# Shaping a minibinder against intraflagellar transport protein 122

A tyrosine on one of the target's strands meets the starting binder in two ways: its backbone pairs with a binder strand, and a binder helix rests against it. The target is the intraflagellar transport protein 122 homolog of the zebra mussel, Dreissena polymorpha, possibly just one domain of it. Every structure and binding outcome here is computed, and none is measured.

Target sequence: MLLCFAVYKCAVSPTGDRLYIITSYLKNKLLTLARDGTLLATYTDPALRDPTGLHVTPAGQVLVCGYRSHTVLQVGWEGESKLANLATEEDGLWYPWSVCYSSTTSSIIVGQWEDNNILVFRVE

Starting binder, 77 residues: DSREIEIEIFENGRLRFAGDGKEIPIEDFVNVLIERFKDNPKLVKKLKKIKKKVSNGKELSRLDKQVIIASAALAAQ

Backbone model:
């Protein structure tokens, strides 16, 4: 018997007026909600498969891991457009699970699931 | 520092916080959120509808779950 559950990750914008959600059963989507829970945007991208990690930078930009796409994407604060493919398989990324941004080193820090490895990518 | 939260929502009316593994009935958590967000009447209205569903044993929709996780993230601030 399989346990039926959904995993939800949510990050809040720096101003608190937008919330970004990824979930295990709404595959390949990043959701953006208003502070009152109203859905504002649904983002999809061929380069975003099975999102598992989510981080909002101090500038309000959204970083999201594509676990099966081997990507970290940068999405604009509106939750509607991609600003960059920050890291891909060509950069050595493999099943990324988590992501955060370090303003101190101007880097994204990516955790990988199977190897328990941490990759650091300097961002201009 | 992080303004991020992860929760697991189960079909049996419970939820679990990934950070510490605590489990709580969804109804109990929703009651906490309603009290916490008294100053956000639109959100409270949504939370009260969810509470009624849980009290009556009704299944939560995807939107209901989205409201729960969003409220939890706001409360963690």
């Amino acid at each position: 018997m399989l346990l039926c559950f959904a995993v939800y990750k949510c990050a809040v914008s720096p101003t608190g007026d937008r919330l970004y959600i990824i979930t295990s059963y709404l595959k390949n989507k990043l959701l953006t909600l208003a502070r009152d829970g109203t859905l504002l945007a649904t983002y999809t991208d061929p380069a975003l498969r099975d999102p598992t990690g989510l981080h909002v930078t101090p500038a309000g930009q959204v970083l999201v891991c594509g676990y099966r796409s081997h990507t970290v994407l940068q999405v604009g604060w509106e939750g509607e457009s991609k600003l960059a493919n920050l890291a891909t398989e060509e950069d050595g990324l493999w099943y990324p699970w988590s992501v955060c941004y370090s303003s101190t080193t101007s880097s994204i820090i990516v955790g990988q699931w199977e190897d328990n490895n941490i990759l650091v990518f300097r961002v201009e | 520092d992080s303004r991020e939260i992860e929760i697991e929502i189960f079909e049996n009316g419970r939820l679990r916080f990934a950070g510490d593994g605590k489990e709580i009935p969804i109804e109990d958590f929703v009651n906490v959120l309603i009290e916490r967000f008294k100053d956000n009447p639109k959100l409270v209205k949504k939370l009260k509808k969810i509470k009624k569903k849980v009290s009556n044993g009704k299944e939560l929709s995807r939107l209901d779950k989205q409201v729960i996780i969003a409220s939890a993230a706001l409360a963690a601030q």

That tyrosine is target Tyr8. The binder's first strand and flanking loops run along target Cys4 to Val12, its third helix covers target Tyr8, Cys10, Leu19 and Ile21, and its second helix reaches the loop around target Asp36. Each step mutates the template, meaning the best design so far, and is compared with it. Residues belong to the binder unless marked as the target's.

## Step 1

Q: Is the variant with Glu8 to Phe and Lys46 to Met predicted to be the better binder?

A: No, it is predicted worse. In the template, Glu8 only grazes target Phe5, Ala6 and Val7, while Lys46, on the second helix, hydrogen-bonds to target Thr38 and the backbone of target Asp36. The variant cannot be placed reliably. Methionine cannot donate those bonds, which may matter, but either mutation could be responsible.

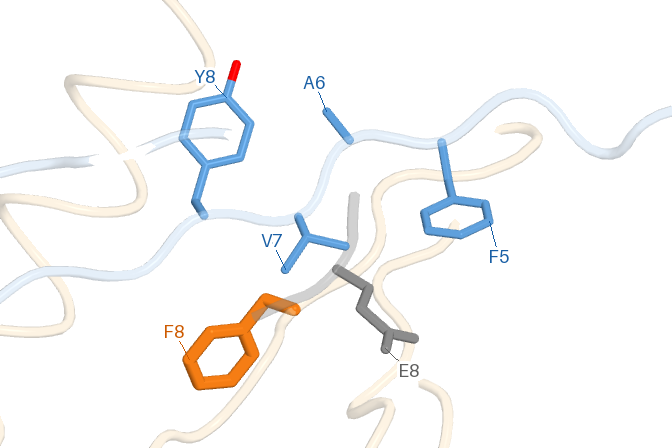
Glu8 to Phe, laid onto the template's pose near target Phe5, Ala6 and Val7, with the old side chain gray, the new one orange and target residues blue. These views use one predicted model apiece and draw its polar contacts as dashes; the discussion ignores those that don't recur across predictions.

## Step 2

Q: Suppose Lys65 to Leu and Leu74 to Lys are introduced into the third helix. What happens to binding?

A: It is predicted to weaken. Lys65 normally lies against target Tyr8, and Leu74 against target Leu19 and Arg35; with both changed, the binding arrangement is uncertain. A lysine beside a leucine and a positive arginine seems a poor match, though its effect is not isolated.

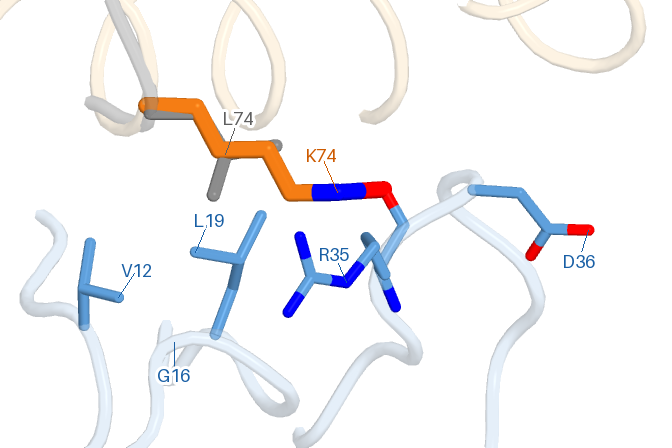
Leu74 to Lys, with target Val12, Leu19 and Arg35.

## Step 3

Q: Where does Phe10 to Met belong: stronger binder, weaker binder, or no change?

A: Weaker binder, by prediction. Phe10, on the first strand, rests on target Phe5, and no dependable complex emerges with methionine. A flexible chain may be a poor substitute for a flat ring against an aromatic partner.

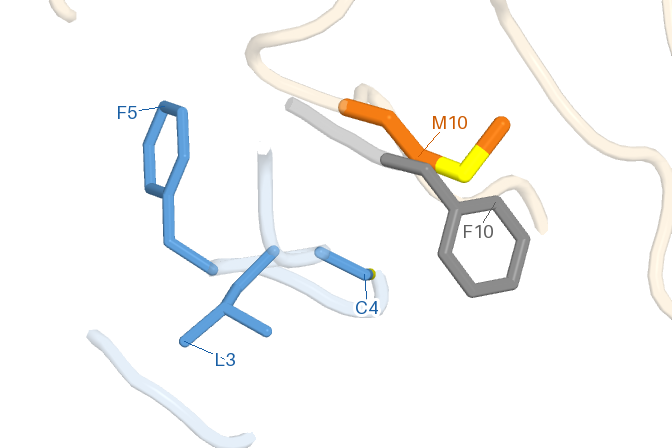
Phe10 to Met, beside target Leu3, Cys4 and Phe5.

## Step 4

Q: Is the Glu4 to Gln variant predicted to bind better?

A: No, it is predicted comparable, and the template stays. Both side chains touch target Ala11 from the first strand, but glutamine trades the hydrogen bond to target His55 for one to the backbone of target Leu54. Elsewhere, Arg62 loses contact with target Tyr25. The negative charge appears dispensable when a similar polar group replaces it.

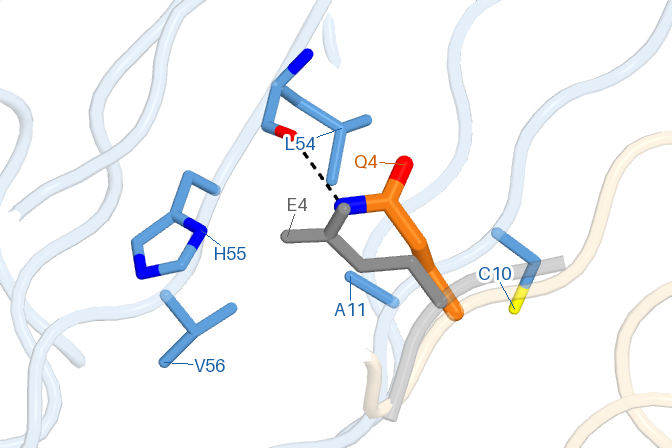
Glu4 to Gln, with target Ala11, Leu54 and His55.

## Step 5

Q: Suppose the mutation is Glu4 to Arg instead. What becomes of binding?

A: It is expected to weaken. The model finds no convincing placement, so nothing can be said of what replaces the bond to target His55. Since glutamine is tolerated, the likelier trouble is arginine's length, or its positive charge near target Lys9.

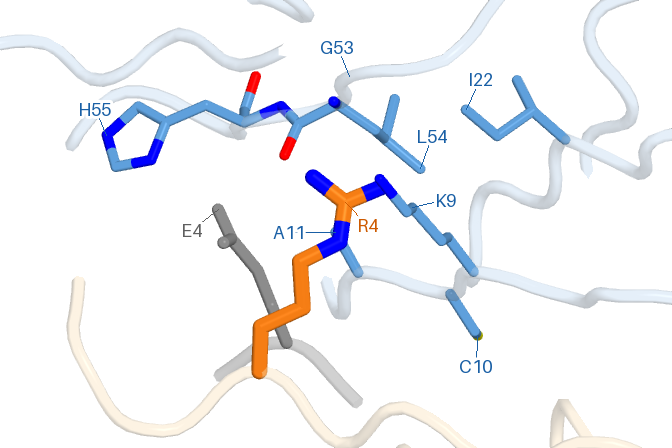
Glu4 to Arg, overlaid on the template's pose near target Lys9, Ala11 and His55.

## Step 6

Q: Stronger, weaker or unchanged: which fits Ile9 to Ala?

A: Weaker, the model predicts. Ile9 pairs its backbone with target Ala6 and leans on target Tyr8, whereas the variant's position on the target is unresolved. Alanine offers less nonpolar surface and favors strands less, so both roles could suffer.

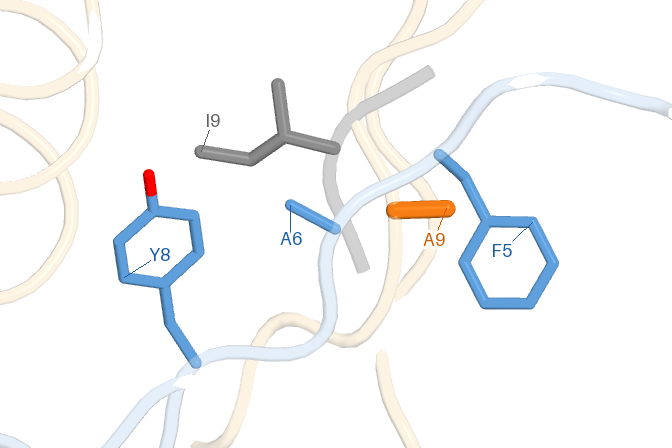
Ile9 to Ala, laid onto the template's pose beside target Phe5, Ala6 and Tyr8.

## Step 7

Q: Do Ile7 to Phe and Ile69 to Phe together give a better predicted binder?

A: No, a worse one. Ile7 pairs with the backbone of target Tyr8, and Ile69, on the third helix, sits among target Tyr8, Cys10 and Ile21. Two rings may crowd this region, but without a trustworthy structure or separate mutations, neither can be singled out.

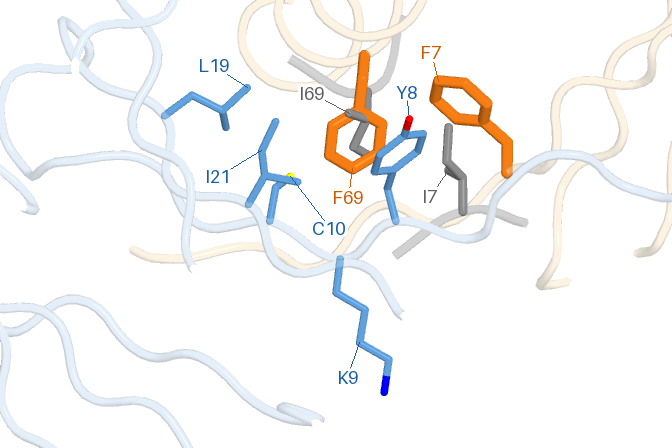
Ile69 to Phe and Ile7 to Phe, near target Tyr8, Cys10 and Ile21.

## Step 8

Q: Suppose Lys46 to Arg and Arg62 to Glu are introduced. How does binding respond?

A: It is predicted to improve greatly, and this variant becomes the template. Arg46 keeps the hydrogen bonds to target Asp36 and Thr38 and adds contact with target Gly37. On the third helix, Arg62 lies against target Tyr25 and Leu26, whereas Glu62 hydrogen-bonds to target Tyr8. Elsewhere, Asn40 gains a bond to the backbone of target Arg35, and Glu6 loses its salt bridge with target Lys9.

Arginine's broad, donor-rich tip plausibly suits the loop, and a carboxylate is a good partner for a tyrosine hydroxyl. The credit, however, belongs to the pair.

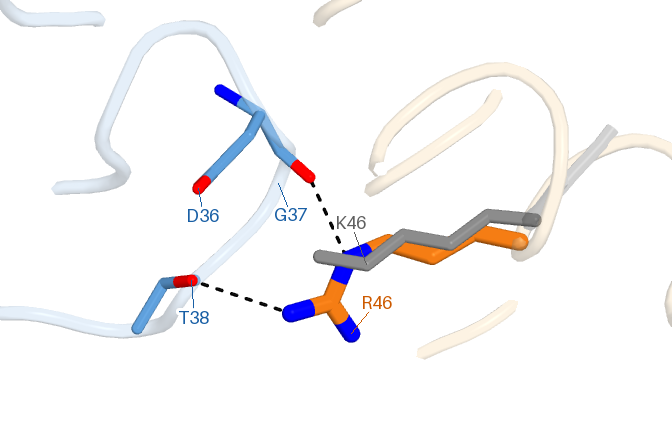
Lys46 to Arg, with target Asp36, Gly37 and Thr38.

## Step 9

Q: Which bin takes Pro25 to Ser: stronger binder, weaker binder, or no change?

A: Stronger binder, as modelled, so Ser25 joins the template. Neither residue keeps steady contact with the target from this third-strand position. Arg3 picks up contact with target Pro14, but the contacts do not really explain the gain. Serine may simply fit the binder's own strand better than proline.

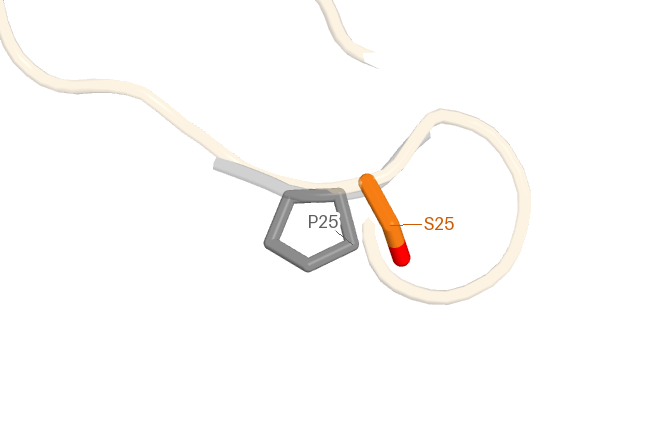
Pro25 to Ser, with no target residue near enough to draw.

## Step 10

Q: Is the Ile9 to Asn variant predicted to be the better binder?

A: No, it is predicted far worse. Asn9 merely brushes target Ala6, losing both the backbone bond there and the packing on target Tyr8. New contacts of Phe10 with target Tyr8 and Ile69 with target Lys9 do not compensate. Together with alanine, this suggests that position 9 needs a sizable, nonpolar, strand-favoring residue.

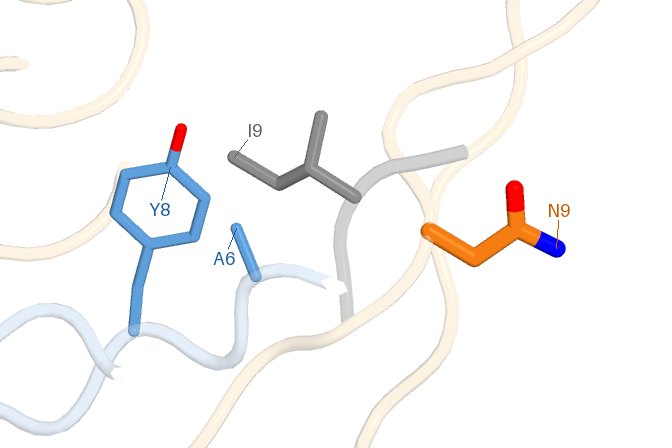
Ile9 to Asn, beside target Ala6 and Tyr8.

## Step 11

Q: Suppose Asn40 to Trp is made in the loop before the second helix. What happens to binding?

A: Predicted binding weakens sharply. Trp40 lies against target Arg35 but gives up asparagine's hydrogen bond to its backbone. Leu43 also parts from target Asp36, and Glu62 from target Lys27, although Glu4 gains packing on target His55 and Arg46 a bond to the backbone of target Gly37. A small polar group apparently serves this spot better than bulk.

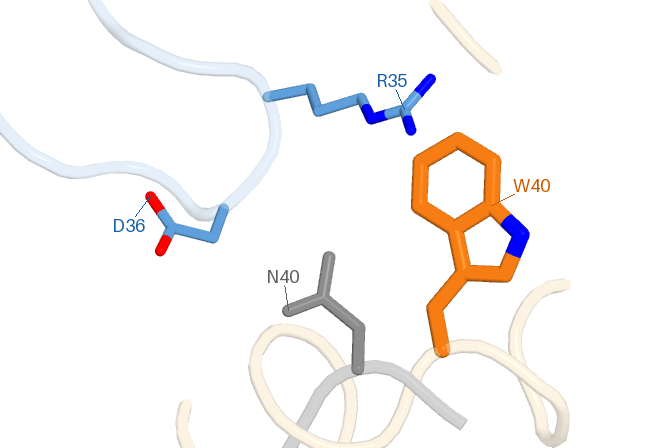
Asn40 to Trp, with target Arg35 and Asp36.

## Step 12

Q: How should Ile69 to Leu be sorted: stronger, weaker or unchanged?

A: Much weaker, by prediction. Isoleucine's contacts with target Tyr8, Cys10 and Ile21 give way to a complex the model cannot settle. The two residues are equal in size but branch at different carbons, so shape is the probable cause.

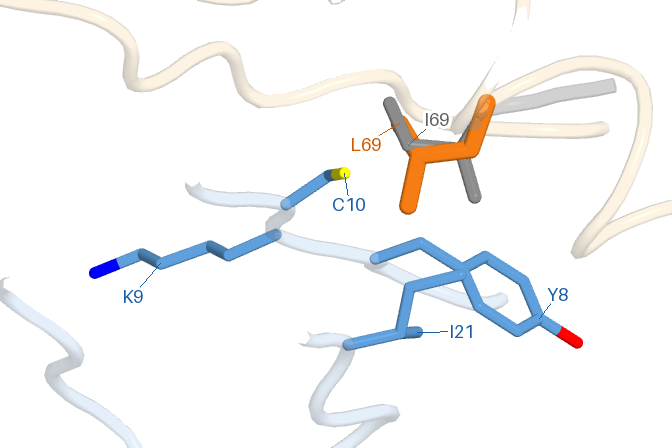
Ile69 to Leu, among target Tyr8, Cys10 and Ile21.

## Step 13

Q: Is the Ile69 to Val variant predicted to bind better?

A: Yes, it is predicted better, and Val69 is carried forward. Of isoleucine's three partners, valine keeps only target Tyr8, and Lys42 loses a salt bridge with target Asp36, so the contacts alone do not explain the gain. Valine shares isoleucine's branch at the beta carbon, which leucine and phenylalanine lack, and its smaller size may let the helix sit more comfortably.

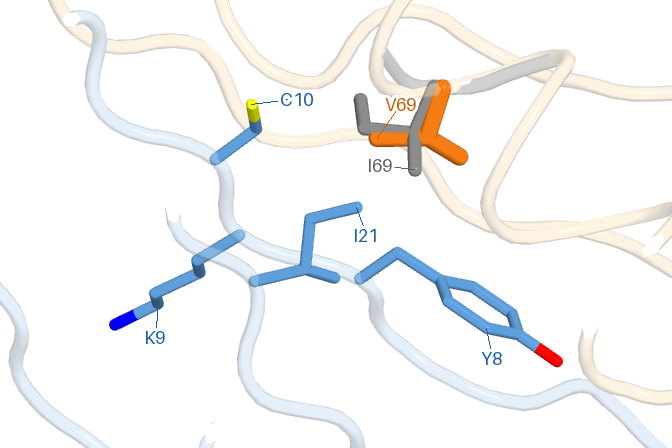
Ile69 to Val, among target Tyr8, Cys10 and Ile21.

## Step 14

Q: Suppose Gln66 to Glu goes into the third helix. What does binding do?

A: Little change is predicted, and Gln66 stays. Glutamate still touches target Tyr8, Ile21 and Leu31 but drops the hydrogen bond to target Thr23, while Arg3 gains one to the backbone of target Val56. The shared packing may count for more than the lost bond.

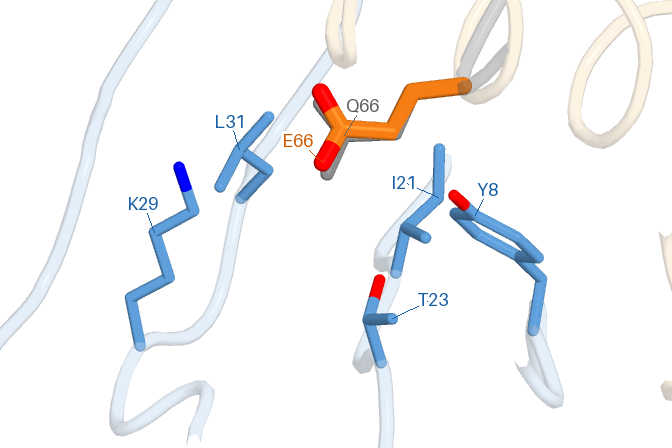
Gln66 to Glu, with target Tyr8, Ile21, Thr23 and Leu31.

## Step 15

Q: Does Arg3 to Phe fall under stronger binder, weaker binder, or no change?

A: No real change in predicted binding, so Arg3 stays. This loop residue keeps its backbone pairing with target Val12. Arginine's further bonds to the backbone of target Val12 and Ser13, and its contact with target Pro14, give way to packing on target Val12. Ser2 also gains contact with target His55 and Val56, including a hydrogen bond. The backbone pairing may be what matters most.

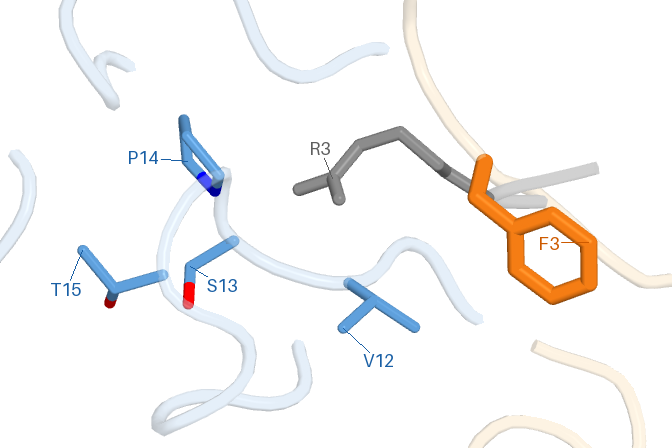
Arg3 to Phe, beside target Val12, Ser13 and Pro14.

## Step 16

Q: Is Lys42 to Gly predicted to make a better binder?

A: No, it is predicted comparable and is not kept. Lys42, on the second helix, rests against target Asp36, which glycine scarcely reaches. That contact seems to contribute little.

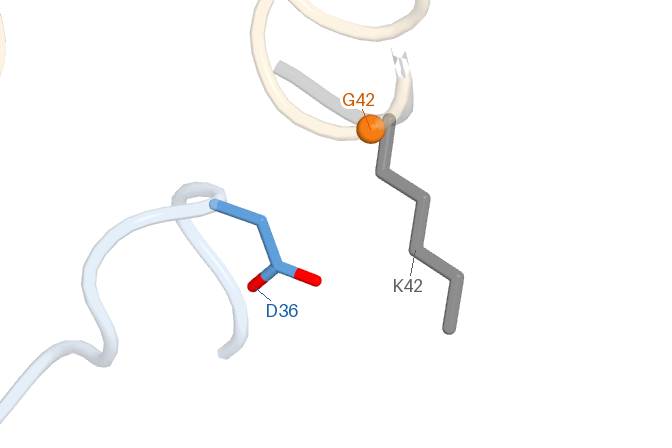
Lys42 to Gly, near target Asp36.

## Step 17

Q: Suppose Glu62 to Trp is introduced. What happens to binding?

A: It is expected to weaken greatly. Glu62 hydrogen-bonds to target Tyr8 and touches target Lys27, while tryptophan lies on target Tyr25, Leu26 and Leu31, much as the original arginine does on the first two. Covering that patch appears to be worth less than accepting the tyrosine's hydrogen bond near a positive lysine.

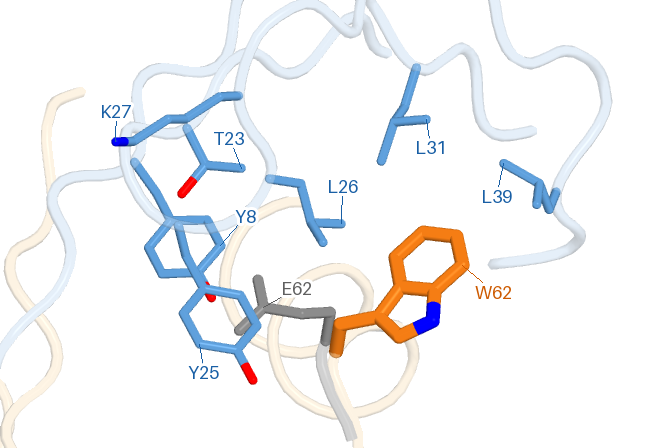
Glu62 to Trp, with target Tyr8, Tyr25, Leu26, Lys27 and Leu31.

## Step 18

Q: Stronger, weaker or unchanged: where does Glu11 to Gly go?

A: About unchanged, by prediction, and the template stands. In this loop after the first strand, glycine retains the backbone bond with target Cys4 but no longer packs against it, and Asn12 loses touch with target Leu3. The side chain looks dispensable.

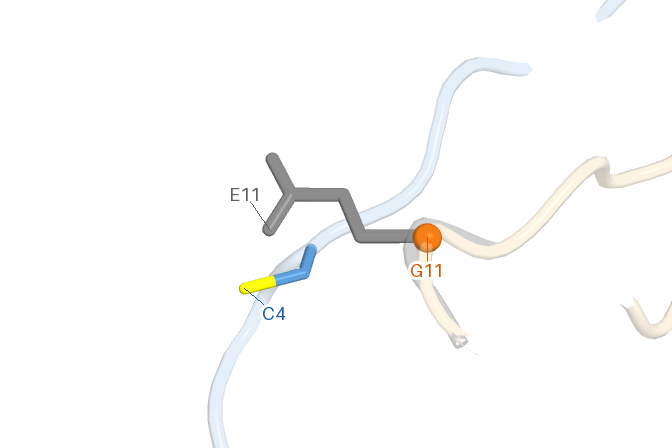
Glu11 to Gly, beside target Cys4.

## What this target wants

The best design overall carries Pro25 to Ser, Lys46 to Arg, Arg62 to Glu and Ile69 to Val. It is predicted to bind far better than the start, with a confidently modelled interface.

Final sequence: DSREIEIEIFENGRLRFAGDGKEISIEDFVNVLIERFKDNPKLVKRLKKIKKKVSNGKELSELDKQVIVASAALAAQ

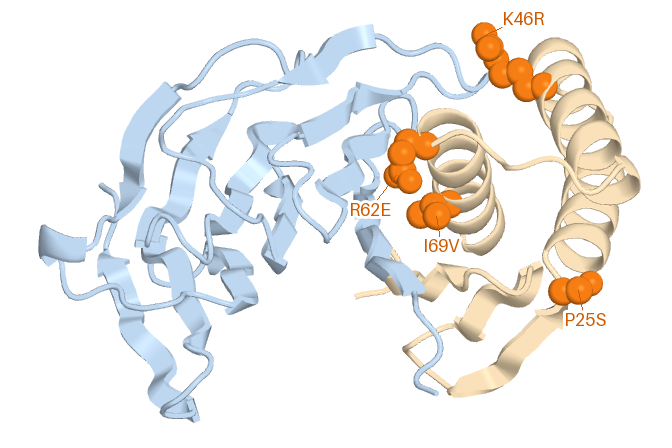
The whole final complex, with the target pale blue, the binder pale orange and side chains that differ from the start as orange spheres.

The predictions favor a strand whose backbone pairs along target Cys4 to Val12, with isoleucine at position 9 against target Tyr8 and an aromatic ring at 10 against target Phe5. Around target Tyr8, they favor a small beta-branched residue at 69 and a hydrogen-bond acceptor such as glutamate at 62, with glutamine or glutamate at 66. At the loop from target Arg35 to Thr38, they favor hydrogen-bond donors, Asn40 and Arg46, although the gain with Arg46 is seen only alongside Glu62. Away from the interface, serine is preferred to proline at 25.

Positions 3, 11 and 42 tolerate the replacements tried, and position 4 accepts glutamate or glutamine. The predictions argue against arginine at 4, small or polar residues at 9, methionine at 10, leucine at 69, and tryptophan in place of the polar contacts at 40 and 62.